# Nanobody designs against a bacterial GAF domain-containing protein

A proline on an exposed loop is the most distinctive feature of this site: a rigid, nonpolar knob with several binder residues gathered around it. The target is a GAF domain-containing protein from bacteria, and the binder is a nanobody, a single antibody domain with three variable loops (CDR1 to CDR3) on a conserved framework. Both chains are numbered sequentially from their first residue, not by an antibody scheme.

Target sequence: MSFELQGSGTYEDVVLQAKALIEDEPELVPNMANLSALLNLTLKNINWVGFYTVQPDGNLLLGPFQGKPACIRIKAGRGVCGTALAEKKTLRVADVHAFPGHIACDSASRAEIVVPVMKDGKVYAVLDVDSPFEDRFTAEDEAFLTKIAALLAGKF

Starting nanobody sequence: QVQLVESGGRLVQTGGSLRLSCAASGDIKDDATLGWFRQAPGKEREFVAAISVDDGSTYYADSVAGRFTISRDNAKNTVALQMNSLKPEDTAIYYCAANQSDSDGRIKAYWGQGTQVTVSS

Predicted starting complex, target first:
């Protein structure tokens, strides 16, 4: 199987590429790194994509990503990522500067979507995508990213 | 449709106290967060404090933590911001905001007209 044009095609095509990319690798760090890279090639007009992992203390730690350096630790309930973790649901935020408790790791970011990586009702990580454009993320983007998060959830 | 009306902004001396109020009406969802943002001249609007409609959890910007207190009267959907130990840096237009899901499932903010707070030396 060839990955020469990774990140191209429909979202359905990219989900298949993501599945193939991670299916034979059991380790979380390589899988998160490759998914971040694939998503960075797929998604237009974003400036950050990556994962935070849930730690034994219940907080988030920076995992693999594409983009500028980011906040290393995020408390549950803080910012978009911490809130998505605490509420166990996807948050699709039109403007992070208007989100209560926003953690401004990169002031250029405007829109953000955070999708929990969940298995059996428990969150193990969050998939986080930022854009410098307000209201960048649509319901179609959310559905796509949810499928990507679900693929990774199978590795926990 | 959400409507937000702020009141209570005025001139106060450094070290003083002030209480802002916001009346929220219309379609306020159970998942909403109500709060305050502020905008100083020549600066971008910034988060100050918020309270969740659902469980009453409170959130504060680091610059105001320990000095400002947000509270909510559930019966009237009013939100108050008690501001103590005021500094000149707190001078800004203070906006009440509601942050909640719209019909498309995205989280958006709804804003009031703002109330001016001026802290003098």
């Amino acid at each position: 199987m060839s990955f020469e044009l990774q990140g191209s095609g429909t979202y359905e095509d990219v989900v298949l590429q993501a599945k193939a990319l991670i299916e034979d690798e059991p380790e979380l760090v390589p899988n998160m790194a490759n998914l971040s890279a694939l998503l960075n090639l797929t998604l237009k007009n974003i400036n950050w994509v990556g994962f935070y992992t849930v730690q034994p203390d219940g907080n988030l730690l920076l995992g693999p990503f594409q983009g500028k350096p980011a906040c290393i630790r995020i408390k549950a309930g803080r910012g978009v990522c911490g809130t998505a973790l605490a509420e166990k649901k996807t948050l699709r935020v039109a403007d992070v500067h208007a989100f209560p408790g926003h953690i401004a790791c990169d002031s250029a970011s405007r829109a953000e979507i955070v999708v929990p990586v969940m298995k059996d009702g428990k969150v193990y990580a969050v998939l986080d995508v930022d854009s410098p454009f307000e209201d960048r993320f649509t319901a179609e983007d959310e559905a796509f990213l949810t499928k990507i998060a679900a693929l990774l959830a199978g590795k926990f | 449709q959400v409507q937000l009306v702020e009141s209570g902004g005025r001139l106060v001396q450094t070290g003083g106290s002030l209480r802002l109020s916001c009346a929220a009406s219309g379609d306020i969802k159970d998942d909403a967060t109500l709060g305050w943002f502020r905008q100083a001249p020549g600066k971008e609007r910034e988060f100050v404090a918020a309270i969740s409609v659902d469980d009453g959890s409170t959130y504060y910007a680091d610059s105001v933590a320990g000095r400002f207190t947000i509270s909510r009267d559930n019966a009237k959907n009013t939100v108050a911001l008690q501001m103590n130990s005021l500094k000149p840096e707190d001078t800004a237009i203070y906006y009440c905001a509601a942050n909640q899901s719209d019909s498309d499932g995205r989280i958006k903010a709804y804003w009031g007209q703002g109330t001016q707070v001026t802290v003098s030396s």

The proline is target Pro100. In the starting design, it was contacted by binder Thr33 (CDR1), Phe47 (framework), Ala50 (CDR2) and Asn99 (CDR3). Framework residues Phe37 and Trp111 lay against target Ala98, at the end of a neighboring helix. CDR3 ran beside a target strand, where the backbones of binder Asp104 and Ile107 hydrogen-bonded to Arg92, and that of Ile107 also to Ala94. Binder Arg106 formed a salt bridge with target Asp135.

Every structure here, and every gain, loss or tie, was calculated by computer; none was measured in a laboratory.

Each edit below was made on the working design, meaning the best one so far.

## 1. N99I

The edit N99I, in CDR3, is predicted to weaken binding, so the working design stayed as it was. Asn99 had used its side chain to hydrogen-bond to the backbone of target Ala98 while resting against Pro100. The model gave no reliable position for Ile99. Isoleucine is nonpolar and cannot make that hydrogen bond, which probably explains the loss.

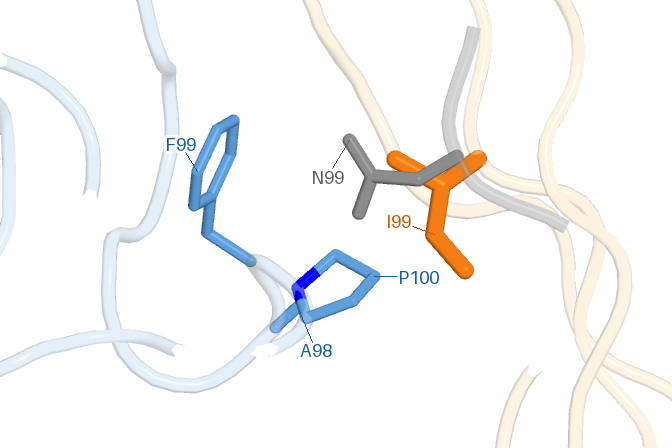
Close-up of N99I with target residues Ala98, Phe99 and Pro100 in blue, the old side chain in gray and the new one in orange. In every panel, a dashed line is a polar contact in that particular model; some don't hold up in repeat predictions, and the text doesn't count them.

## 2. D31S

With D31S, in CDR1, predicted binding was reduced, and the edit was not kept. Asp31 sat at the edge of the interface, only grazing target Lys89, and Ser31 could not be placed with confidence. Serine is uncharged, so a weak attraction between the aspartate and the lysine may have been lost.

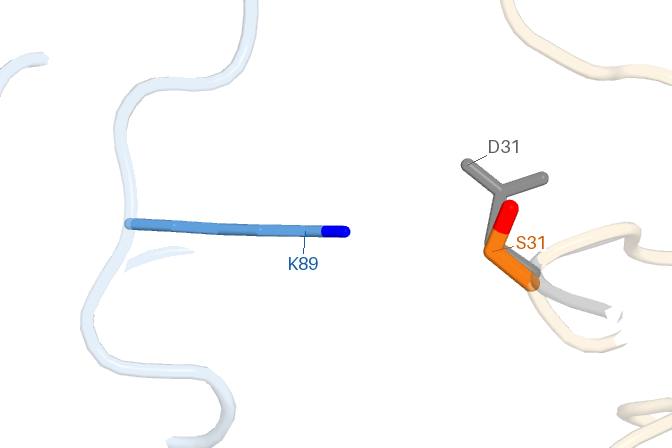
Close-up of D31S, laid onto the earlier design's pose, with target residue Lys89.

## 3. G105Y/R106K

The paired CDR3 edit G105Y/R106K is computed to be unfavorable, and the working design was unchanged. Gly105 had made slight contact with target Arg92, while Arg106 had packed against target Asp135 and paired with its charge. Neither new side chain had a dependable modelled position. Lysine keeps the positive charge, but the two edits came together, so the loss cannot be assigned to either.

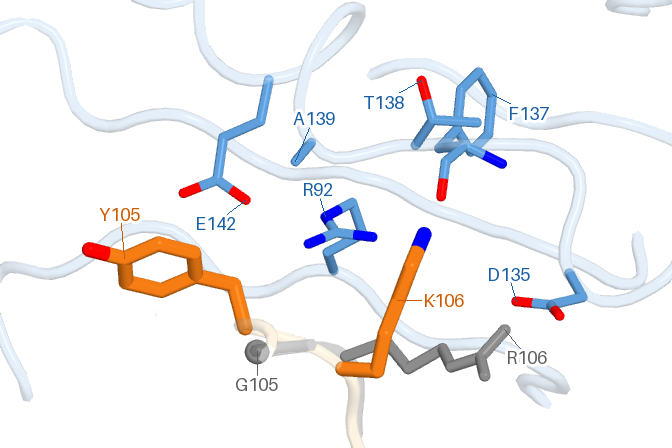
Close-up of G105Y/R106K, laid onto the earlier design's pose, with target residues including Arg92, Asp135 and Glu142.

## 4. D31V

D31V is expected to hurt binding, and it was set aside. The starting point was again Asp31 in CDR1, lightly touching target Lys89, and the modelled position of Val31 was too uncertain to interpret. Valine, like serine, carries no charge, so the result fits the idea that a negative charge is useful near this lysine.

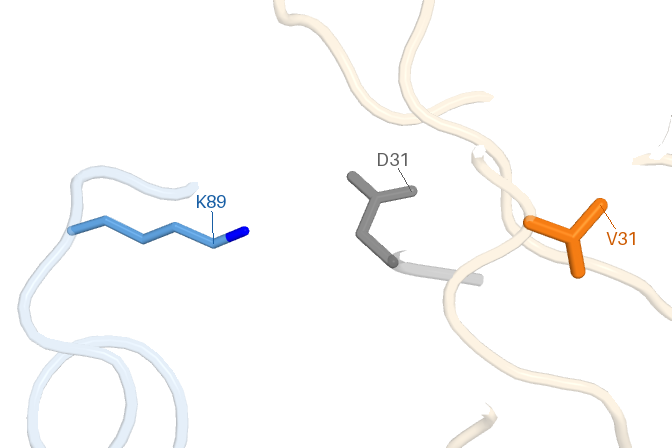
Close-up of D31V, laid onto the earlier design's pose, with target residue Lys89.

## 5. T33Y/I107V

The double edit T33Y/I107V, in CDR1 and CDR3, is predicted to strengthen binding and became the working design. Tyr33 kept the contact with target Pro100 and added a hydrogen bond to Glu87, on a target helix. Val107 kept the backbone hydrogen bonds to Arg92 and Ala94 and still packed on Val93 and Phe99, exchanging a contact with Leu91 for one with Arg92. A larger aromatic surface beside the proline may have helped, but the pair was not separated, so the gain belongs to both edits together.

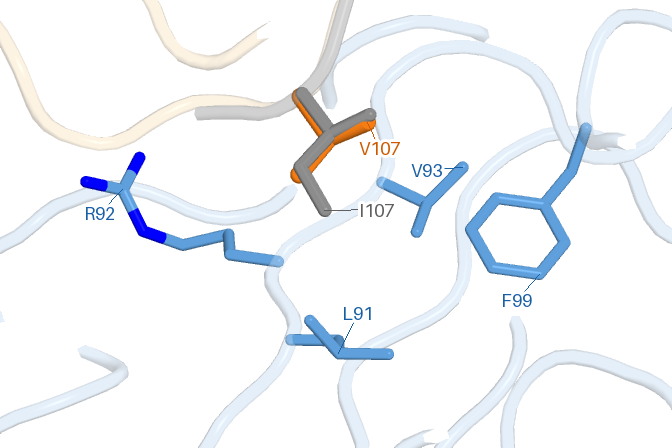
Close-up of I107V with target residues Leu91, Arg92, Val93 and Phe99.

## 6. G105T

For G105T, in CDR3, predicted binding was reduced, and the working design carried on without it. Gly105 had barely met target Arg92, and the model left the position of Thr105 unresolved. The contacts therefore explain little. One possible reason is size: glycine has no side chain, and there may be little room for one here.

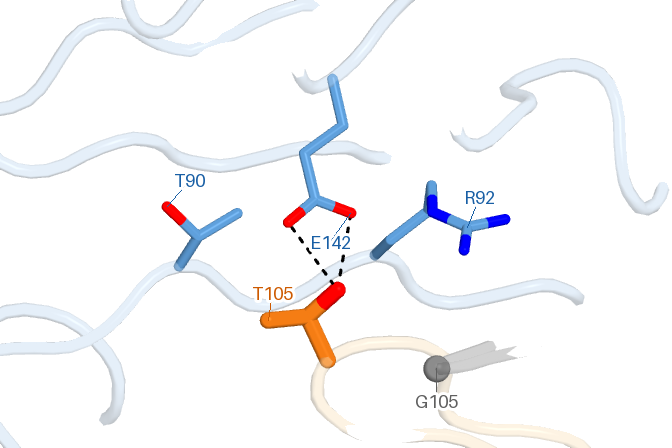
Close-up of G105T with target residues Thr90, Arg92 and Glu142.

## 7. R106L

R106L, in CDR3, is computed to be favorable, and it was carried forward. Arg106 had packed on target Ala94 and Asp135 and formed a salt bridge with the aspartate. Leu106 gave up that charge pairing and packed on Arg92 and Ala94 instead. A likely reason is that a nonpolar side chain suits the surface around Ala94 and avoids the cost of stripping water from a charged arginine.

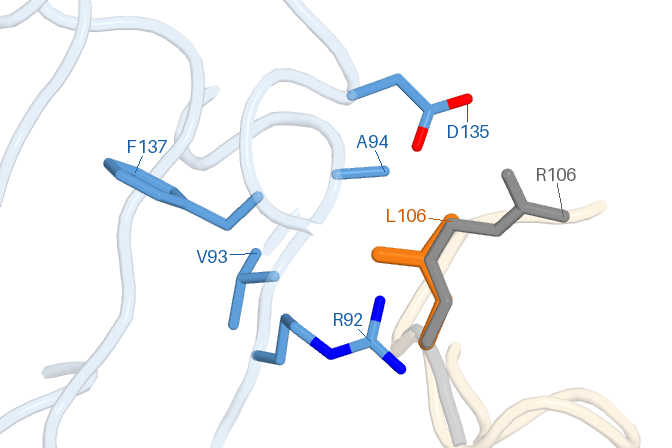
Close-up of R106L with target residues including Arg92, Ala94 and Asp135.

## 8. N99F

N99F, in CDR3, is predicted to weaken binding by a wide margin, so it was dropped. Phe99 of the binder packed on target Ala98 and Pro100, but the side-chain hydrogen bond from Asn99 to the backbone of Ala98 was gone. Nearby, binder Val107 also lost its contact with target Phe99. The added aromatic surface apparently did not make up for the missing polar contact, in line with the result for isoleucine.

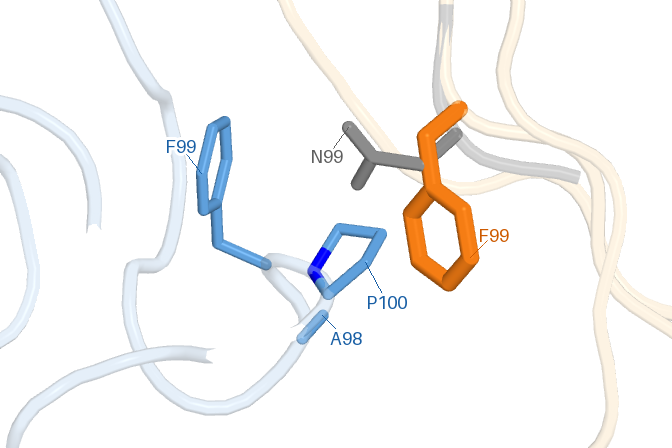
Close-up of N99F with target residues Ala98, Phe99 and Pro100.

## 9. Y59F

With Y59F, in CDR2, predicted binding was essentially unchanged, and the working design kept its tyrosine. Tyr59 had only brushed target Gly77, whereas Phe59 packed on the neighboring Arg78. The two side chains differ by one hydroxyl group, which probably contributed little here.

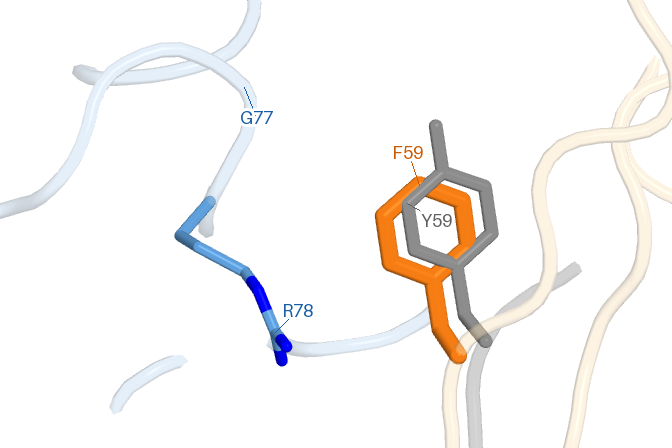
Close-up of Y59F with target residues Gly77 and Arg78.

## 10. N99R/L106V

The CDR3 pair N99R/L106V is expected to hurt binding badly, and neither edit was kept. Asn99 had supplied the hydrogen bond to the backbone of target Ala98, and Leu106 had packed on Arg92 and Ala94. Neither Arg99 nor Val106 was placed reliably. Losing the asparagine's contact may be part of the reason, but the shorter valine changed at the same time, and the two effects cannot be told apart.

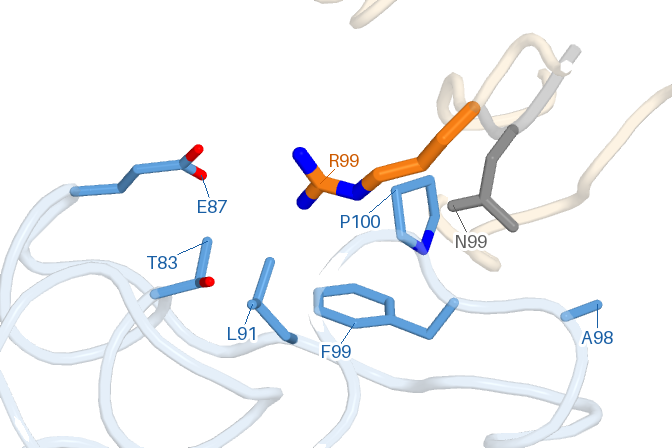
Close-up of N99R with target residues including Glu87, Ala98 and Pro100.

## 11. G105S

G105S, in CDR3, is computed to be strongly unfavorable, so glycine stayed in the working design. On paper the contacts improved: Ser105 packed on target Thr90, hydrogen-bonded to Glu142 and made a backbone-to-backbone hydrogen bond with Arg92, where Gly105 had barely touched the target. These contacts do not explain the large loss. As with threonine, even a small side chain may be unwelcome here.

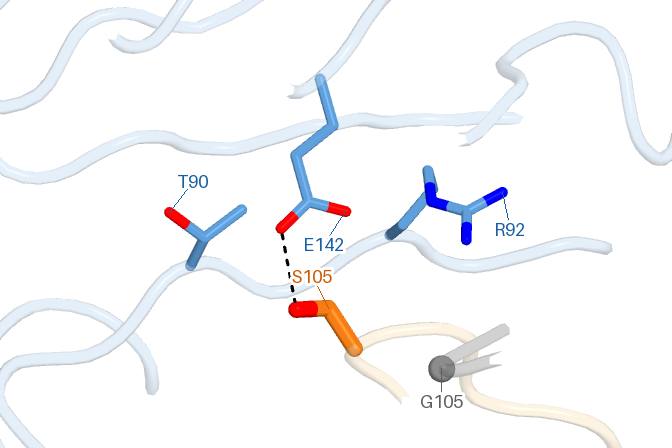
Close-up of G105S with target residues Thr90, Arg92 and Glu142.

## 12. Y33F

Y33F, in CDR1, left predicted binding about level, and the working design retained Tyr33. The edit removed the hydrogen bond to target Glu87. Phe33 still packed on Pro100 and also reached Thr83. The shared aromatic ring probably matters more than the hydroxyl group.

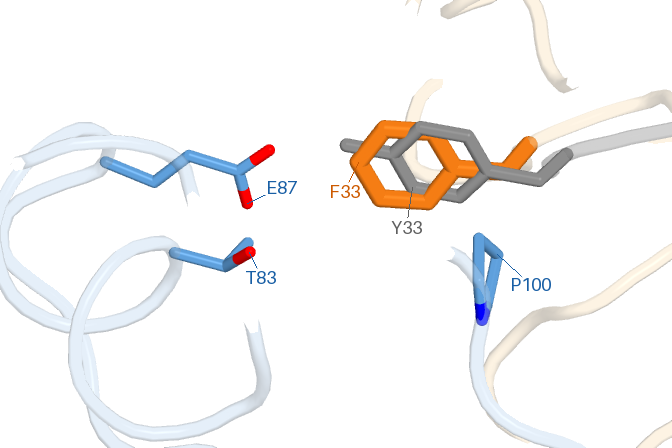
Close-up of Y33F with target residues Thr83, Glu87 and Pro100.

## 13. G105T

G105T, first tried before Leu106 was in place, was repeated on the newer working design. It is predicted to weaken binding greatly, and it was again left out. Gly105 still made only marginal contact with target Arg92, and Thr105 once more lacked a trustworthy position. The contacts give no direct cause, though the result again fits a limit on side-chain size.

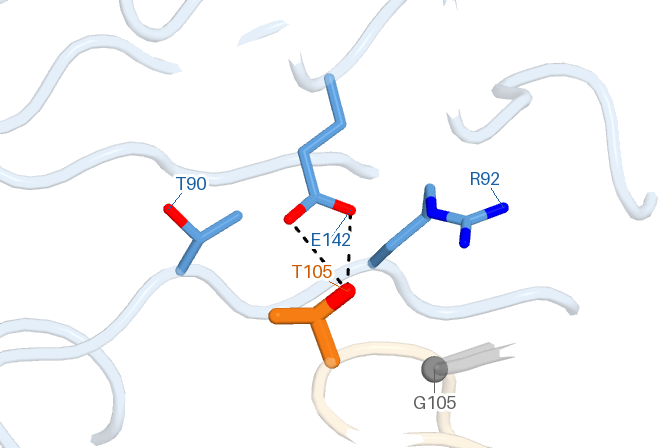
Close-up of G105T with target residues Thr90, Arg92 and Glu142.

## 14. Y59L

Y59L, in CDR2, is expected to help binding, and it entered the working design. Tyr59 had made only slight contact with target Gly77; Leu59 packed on both Arg78 and Pro100. Leucine is compact and nonpolar, which may suit the proline surface better than a bulkier ring.

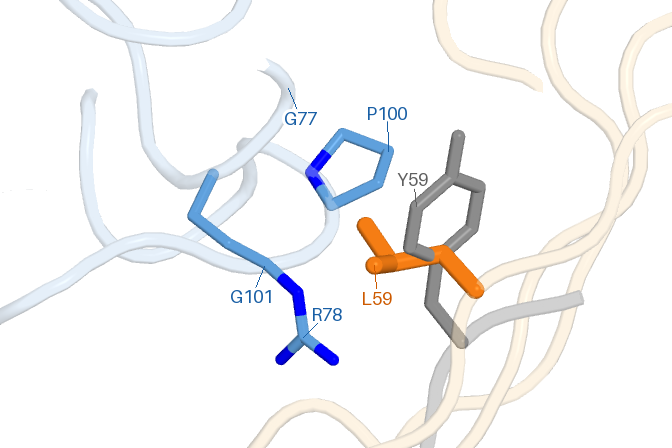
Close-up of Y59L with target residues Gly77, Arg78, Pro100 and Gly101.

## 15. L106W

For L106W, in CDR3, predicted binding was sharply reduced, so Leu106 remained. Trp106 touched more of the target than leucine had, packing on Arg92, Val93, Ala94, Asp135 and Phe137, and binder Lys108 gained a contact with Ala94. The extra contacts do not account for the loss; tryptophan may simply be too large for this position.

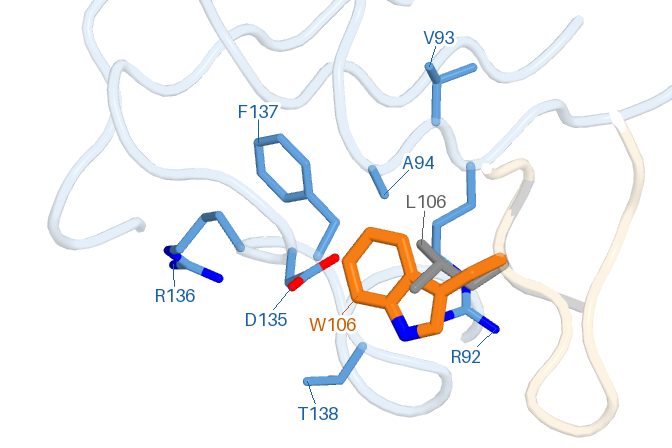
Close-up of L106W with target residues including Arg92, Ala94, Asp135 and Phe137.

## The final design

The best design overall was the one reached with Y59L. It carries T33Y, Y59L, R106L and I107V, and its binding is predicted to be much stronger than that of the starting nanobody. Confidence in the modelled interface is moderate.

Final nanobody sequence: QVQLVESGGRLVQTGGSLRLSCAASGDIKDDAYLGWFRQAPGKEREFVAAISVDDGSTLYADSVAGRFTISRDNAKNTVALQMNSLKPEDTAIYYCAANQSDSDGLVKAYWGQGTQVTVSS

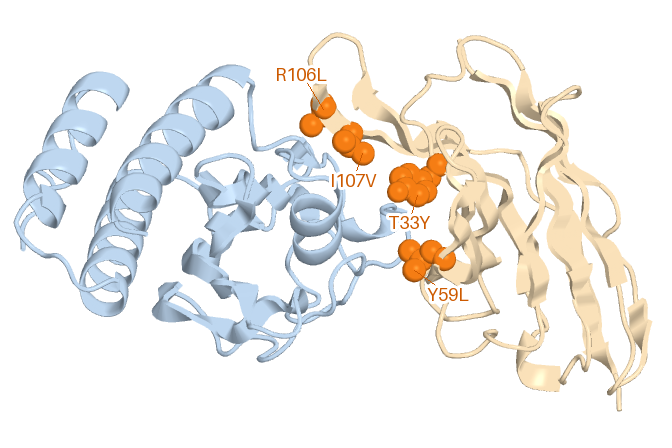
The whole final complex, with the target in pale blue, the binder in pale orange and the side chains that differ from the start as orange spheres.

## What this target wants from a binder

The predictions favor a nonpolar cluster around target Pro100 and Ala98. Phe37, Phe47, Ala50 and Trp111 of the binder supply much of it, though none of them was tested by an edit. At position 33, an aromatic residue looks suitable, with tyrosine and phenylalanine about equal; the benefit over threonine was seen only alongside I107V. At position 59, leucine is favored over either aromatic residue tried.

Asn99 is best kept for its side-chain hydrogen bond to the backbone of Ala98. Isoleucine and phenylalanine both did worse, as did arginine when paired with another edit.

Along the target strand, position 106 favors leucine over arginine, despite the lost salt bridge, and over the larger tryptophan. Lysine and valine were tried there only in failed pairs, so they remain unresolved. Val107 kept the backbone hydrogen bonds to Arg92 and Ala94, but its own contribution was never isolated. Gly105 should stay glycine: serine and threonine were both predicted to be worse, even where serine gained contacts. Asp31 is also worth keeping, perhaps for its negative charge near Lys89.

The broader caution is that more contacts did not guarantee better predicted binding. Side-chain size and a well-placed hydrogen bond seemed to matter as much as the amount of surface touched.